The binder covered an exposed strand edge on an SH3 domain-containing protein from Aquimarina, together with an adjoining surface of aromatic and aliphatic side chains and the loop at the chain's C-terminal end.

Target: MKKILNLTLLIIIWNNVSYAQNKKCNSFEVWIDDDKGEFTNIRAEPNGTIIFKINHKNYNNWGYLVNVIDSKNGWLKINNITGMDECEISNFEGWIHTSVVGITTTHDIYLLDEPNGKRLLKIIGETLEHFKVLDEADGEKLIEIKGEKINHFKIIDIDCNWMKIKTKKGSGWVQSEKLCGNPVTTCP

Starting minibinder, 67 residues: MSEQEVKIKHEDAEELRKLLKEFKEAMEKGNKKKMRKVFFKIFKILQKYLGPGLDPVLVIEAIKEVI

Predicted complex (target, then binder):
């Protein structure tokens, strides 16, 4: 009986460790949202030596995407840099400060106290915008932009497919699949 | 809700019409790289008139509605 209980305990522990190691964690493609200076710096280590500079002055915050794969103490580990109309840099790794990365949502979300935890607060839109864009030559409507004003968030931590985000109303956890990091391909 | 009409120069309107068609074609073919490039060009035209606070998420939703 004592040997059987010890074997059962080892099997349970081994299965739990194997399950945790096999959990699939997705990366996230997010845009650069930096309003300081001309360049967004990418570093070899958190707060370390600058190894690459993204010139964001010409794109007004939305011209570059990076793929986030990890986080540490207010820094994001990224790979792959994509300029929306310039170039694509692959097989690249570096660190970027959370303050220069943007993420949003297209609908209401709840922030949780921990991954898969209890609801802390709800994030909702605050202002409605409505623009009709017309050709000045003949008044023809070209496109109509409408919807709630969307708040931009900073990513302050990542735990697999969960993000801890900072908002003006507080911080909390939300599933990455409920966030919008790439307006063309990853907005739900 | 406040509604605003924004008139853009004819040359920009013609380019926007062209880009919206290109976006639709890229989307129909599943060409995500082309979609991103065309989206950015559309966004730059619209941002010129609507201001630096223009939200790209609202723009992509608007594109999907009009195409």
């Amino acid at each position: 009986m004592k040997k059987i209980l010890n074997l059962t305990l080892l099997i349970i522990i081994w299965n739990n460790v194997s399950y945790a190691q096999n959990k699939k964690c997705n990366s996230f493609e997010v845009w650069i949202d930096d309003d300081k200076g001309e360049f967004t710096n990418i570093r070899a280590e958190p707060n370390g030596t600058i190894i690459f500079k993204i010139n964001h002055k010409n794109y007004n915050n939305w011209g570059y995407l990076v793929n986030v794969i990890d986080s540490k103490n207010g820094w994001l580990k990224i790979n792959n840099i994509t300029g929306m109309d310039e170039c694509e840099i692959s097989n690249f790794e570096g660190w970027i400060h959370t303050s220069v990365v943007g993420i949003t949502t297209t609908h209401d979300i709840y922030l949780l106290d921990e991954p898969n935890g209890k609801r802390l607060l709800k994030i909702i839109g605050e202002t409605l915008e409505h623009f009709k864009v017309l050709d000045e030559a003949d008044g023809e409507k070209l496109i109509e932009i409408k919807g709630e004003k969307i708040n931009h968030f900073k990513i302050i931590d990542i735990d697999c497919n969960w993000m801890k985000i900072k908002t003006k109303k507080g911080s909390g956890w939300v599933q990455s699949e409920k966030l919008c990091g790439n307006p063309v391909t990853t907005c739900p | 809700m406040s509604e605003q009409e924004v008139k853009i120069k004819h040359e920009d309107a013609e380019e926007l019409r062209k880009l919206l068609k290109e976006f639709k074609e890229a989307m129909e073919k599943g060409n995500k790289k082309k979609m991103r490039k065309v989206f950015f060009k559309i966004f730059k035209i619209l941002q010129k008139y609507l201001g630096p606070g223009l939200d790209p998420v609202l723009v992509i939703e608007a594109i999907k509605e009009v195409i």

The binder's N-terminal strand paired with target residues His130 to Glu136. Its first helix lay against target Asp135 and Leu142, while the second and third reached target Trp62, Met84, Ile145 and Val184. All structures and binding effects here were computed from modelled interfaces, not measured. Each variant was compared with the parent, the best design up to that point.

M35L, in the second helix, ranked about level with the parent. Methionine and leucine both only grazed target Val184, so this exchange of hydrophobic side chains had little contact to alter.

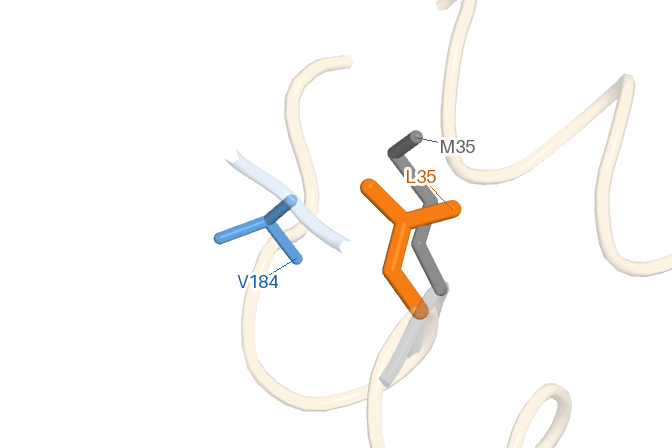
M35L beside target Val184, with the old side chain gray, the new one orange and target residues blue. In every panel, a dashed line is a polar contact in that particular model; the text follows the consensus of the predictions, so the two can differ.

Q4D was computed to be neutral. Aspartate kept the backbone hydrogen bonds to target His130 and Lys132 and the packing against Phe131. Strand pairing uses main-chain atoms, which probably explains the tolerance.

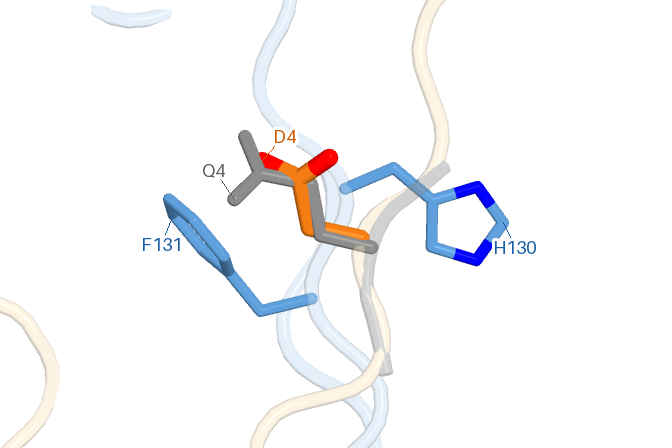
Q4D with target His130 and Phe131.

K7D, F40N and V57A together left predicted binding essentially unchanged. On the strand, Asp7 kept target Glu136 but lost Leu134. Asn40 retained target Met84 without the ring's contacts to Tyr59 and Gly63, and Ala57 gave up packing on target Thr106 and Ile150. Binder Glu61 gained a hydrogen bond to that threonine, perhaps compensating.

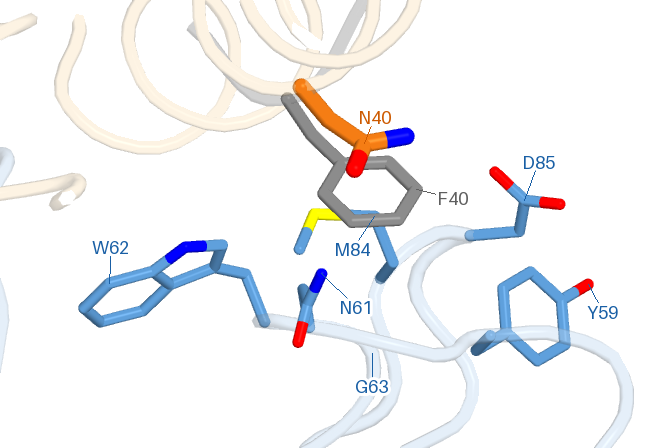
F40N near target Tyr59, Trp62, Gly63 and Met84.

L58F, in the third helix, made no appreciable difference to the ranking. Leucine had rested on target Gly147, and the ring also reached Glu129, Glu148 and Lys149. These charged neighbours may offer a phenyl group little useful burial.

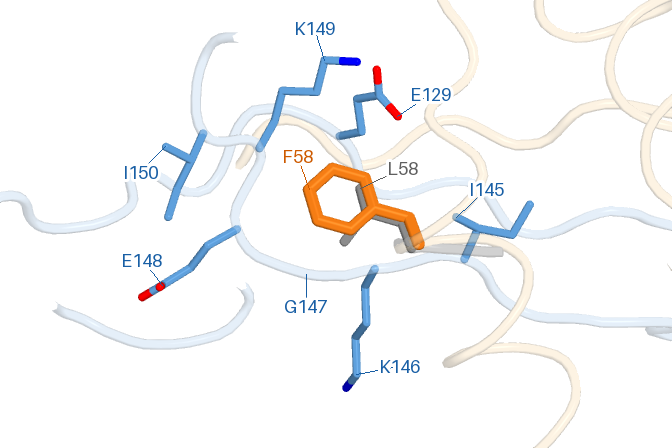
L58F with target Glu129, Gly147, Glu148 and Lys149.

D55E, V57S and V59F were predicted to bind far worse. In the binder's loop, Glu55 added target Trp62 and His152 to the existing Ile150 contact. Ser57 lost valine's packing on target Thr106 and Ile150, while Phe59 pressed on target Ile145, which valine had only brushed. Binder Ala62 also lost target Ile143. A polar group at a nonpolar contact, or extra bulk shifting the helix, could be responsible, but the edits were not separated.

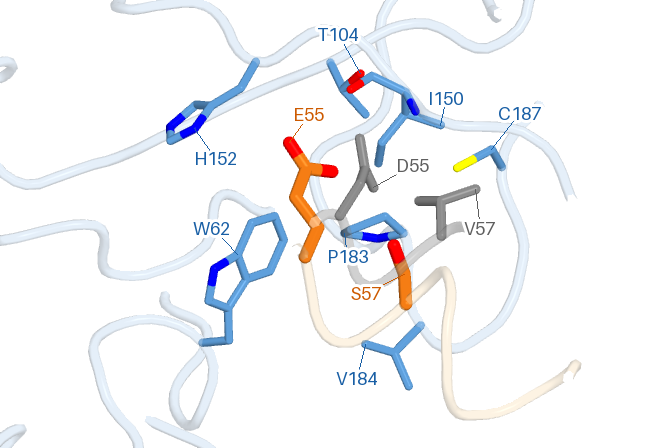
V57S and D55E near target Trp62, Ile150 and His152.

I8Y, H10L and A62F ranked far lower, and the complex could not be modelled reliably. In the parent, binder Ile8 fitted against target Val133 and Leu142, His10 hydrogen-bonded to target Asp135, and Ala62 sat against target Ile143 and Ile145. Leucine cannot make that side-chain bond, and either new ring might crowd its site, though no single edit can be blamed.

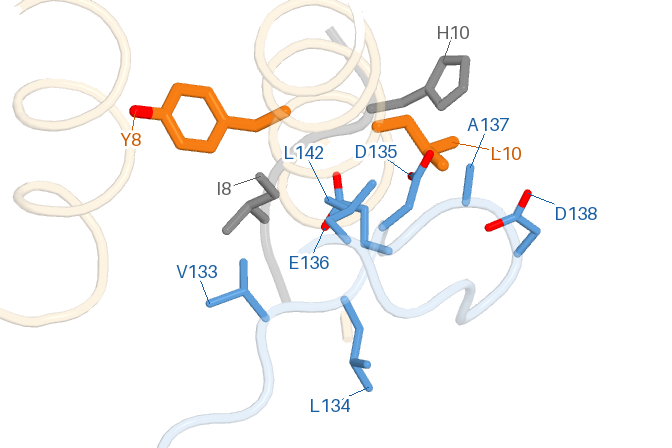
I8Y and H10L laid onto the parent's pose, near target Val133, Asp135 and Leu142.

With L50I, at the end of the second helix, predicted affinity held steady. Both isomers packed against target Phe131, which apparently accepted either branching pattern.

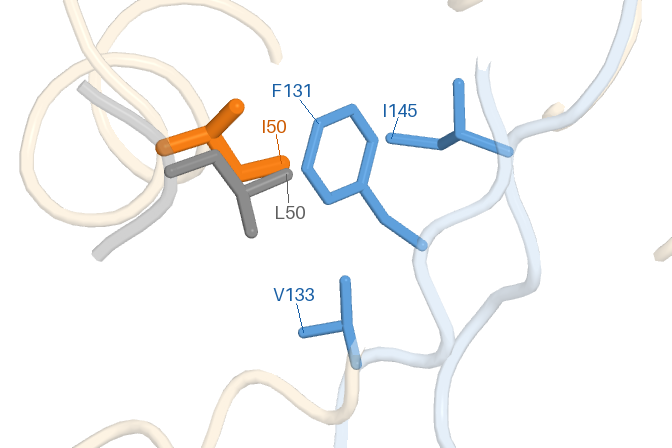
L50I with target Phe131, Val133 and Ile145.

I60G was predicted to bind better and became the parent. Isoleucine had leaned on target Val184, whereas glycine scarcely reached Pro183. Nearby, binder Pro56 gained target Trp31 and binder Val57 gained target Thr104. Glycine usually costs helix stability, but removing the side chain may have let the third helix settle more snugly.

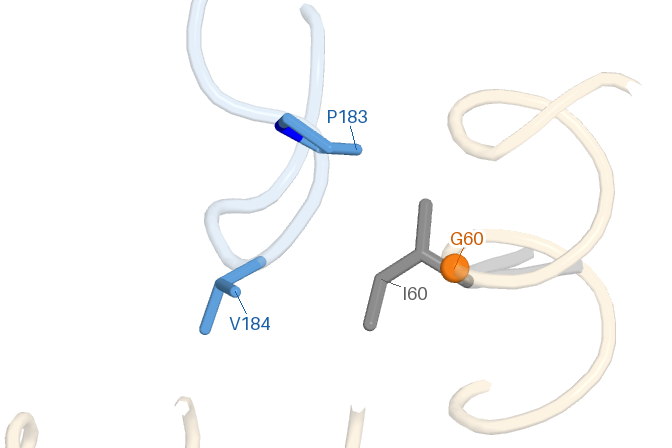
I60G beside target Pro183 and Val184.

V66M ranked alongside this new parent. Both side chains, near the binder's C-terminus, lay against target Ile143, and methionine's length found no additional partner.

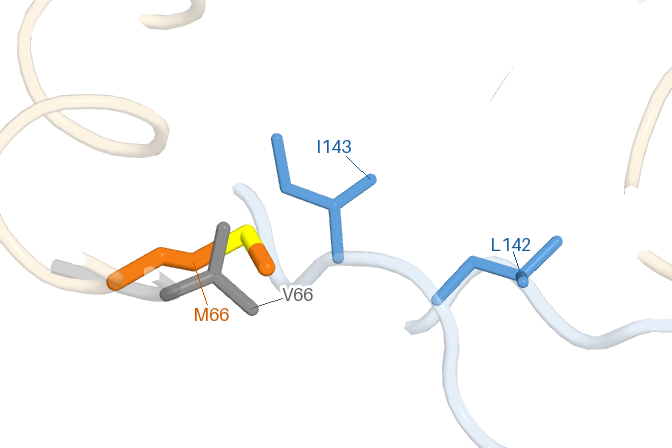
V66M with target Leu142 and Ile143.

K32E, E61M and V66A were computed to be favorable and were all carried forward. In the second helix, Glu32 touched target Thr185, where this parent's lysine had no stable contact. Met61 kept target Thr106 and extended to Glu148 and Pro188, while Ala66 still met target Ile143. A flexible, uncharged chain plausibly suits a site between a proline and an acid better than glutamate does, although the gain belongs to the three edits jointly.

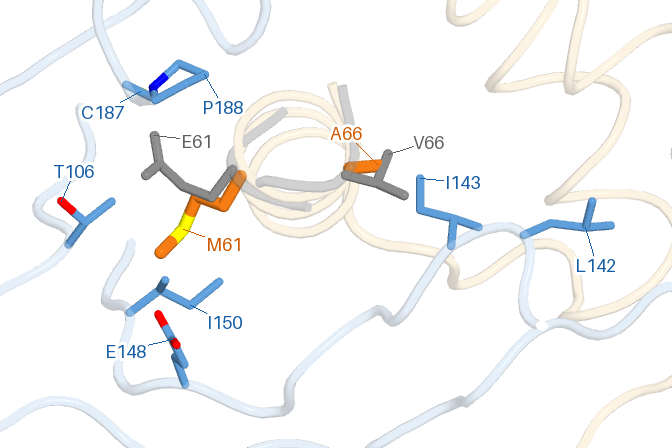
E61M and V66A with target Thr106, Ile143, Glu148 and Pro188.

E3I, K9E and F40R produced no clear change in predicted binding. Ile3 still touched target His130 and Lys132, shedding both the salt bridge to that lysine and a repulsion from target Glu144, effects that may have cancelled. Glu9 drew away from target Glu136, as like charges would. Arg40 kept the ring's contacts with target Met84 and Asp85 and added Tyr59.

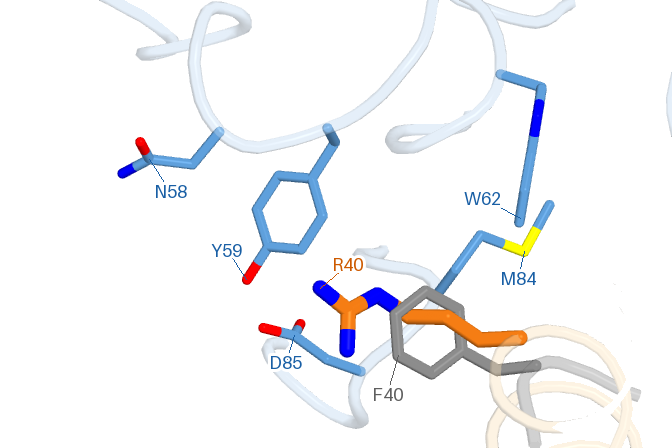
F40R with target Tyr59, Met84 and Asp85.

L54A, in the loop before the third helix, was expected to enhance affinity and was kept. Leucine had only skimmed target Ile145, and alanine made no lasting contact, so the benefit was probably indirect. Binder Arg36 left target Val184 and gained a salt bridge to Glu29 and a hydrogen bond to Thr82, while binder Phe40 reached target Trp31. A smaller loop residue may have allowed the second helix to reseat.

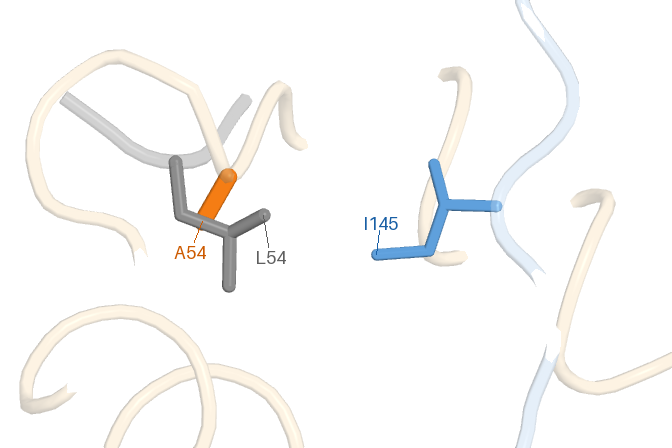
L54A near target Ile145.

S2D, K64R and E65K were computed to be unfavorable. Asp2 lost serine's side-chain hydrogen bond to target Glu129, and its backbone bond moved from target His130 to Glu129. Binder Lys64 had bonded to the backbone of target Pro183, Val184, Cys187 and Pro188; arginine kept only the Val184 bond. Lys65 traded a salt bridge with target Lys146 for one with Glu148. A compact ammonium group may fit that cluster of carbonyls better than a flat guanidinium, but the arginine was not tested alone.

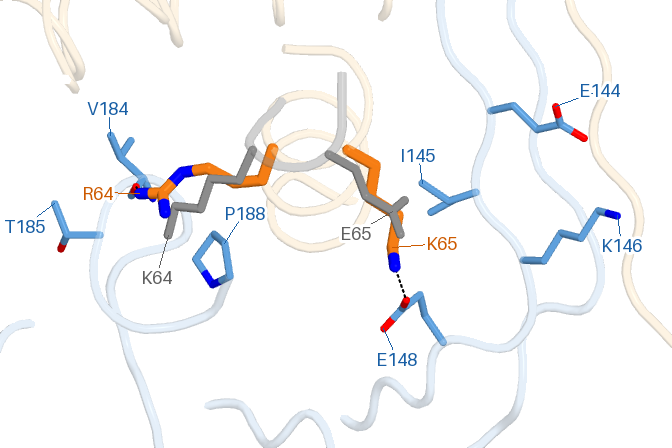
K64R and E65K with target Lys146, Glu148, Val184 and Pro188.

S2A alone ranked much like the parent. Alanine gave up the hydrogen bond to target Glu129 while preserving the backbone pairing with His130, suggesting that the hydroxyl contributed little.

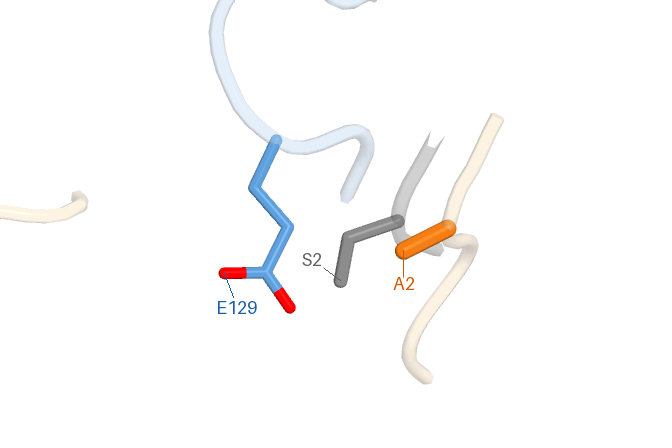
S2A beside target Glu129.

V6E was expected to reduce affinity. Glutamate kept the backbone bonds to target Lys132 and Leu134 but lost valine's packing on Phe131. Further away, binder Met61 lost target Pro188, and binder Lys64 its bond to target Pro183. The likely cost was putting a charge against an aromatic ring in place of a nonpolar, strand-favoring side chain.

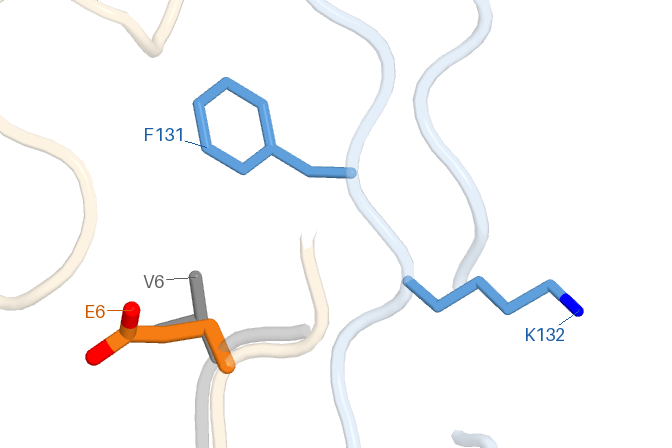
V6E with target Phe131 and Lys132.

M35L, tried again on the current parent, was once more computed to be neutral. Binder Met35 now packed properly against target Val184, and leucine did the same.

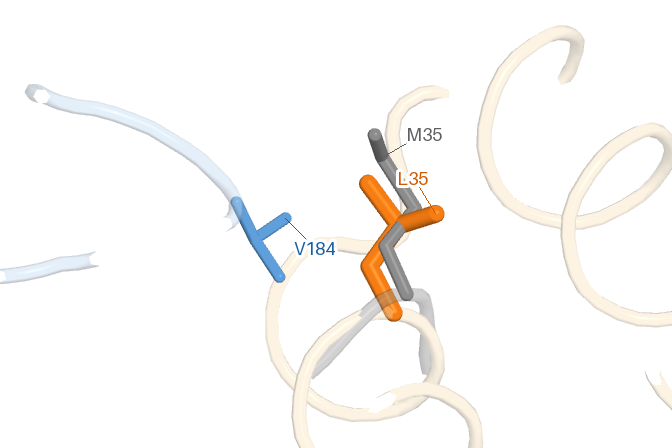
M35L with target Val184.

The best design overall carried K32E, L54A, I60G, E61M and V66A. It ranked far higher than the start, with a confidently modelled interface.

Final design: MSEQEVKIKHEDAEELRKLLKEFKEAMEKGNEKKMRKVFFKIFKILQKYLGPGADPVLVGMAIKEAI

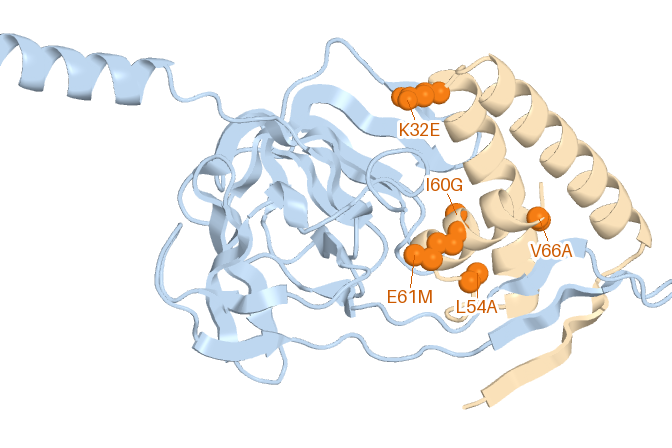
The final complex, target pale blue and binder pale orange, with side chains that differ from the start as orange spheres.

For this target, the predictions favored a binder strand paired along target His130 to Glu136, with nonpolar Val6 against target Phe131 and Ile8 against target Val133 and Leu142. Binder His10 and Arg17 supplied polar partners for target Asp135. Binder positions 2 and 4 tolerated substitutions that preserved the backbone pairing, and positions 35, 50 and 66 accepted other nonpolar side chains.

On the adjoining surface, the predictions favored small residues at binder positions 54 and 60. The best model also had Arg36 paired with target Glu29, Met61 reaching target Pro188, and Lys64 bonded to the backbone of the target's C-terminal loop. Broader contact alone, as with phenylalanine at binder position 58, brought no predicted gain. The clearest thing to avoid was an acidic residue at binder position 6. Rings at binder positions 8, 59 and 62, leucine at 10, glutamate at 55, serine at 57 and the Asp2, Arg64 and Lys65 combination also deserve caution, though each was tested only within a group of edits.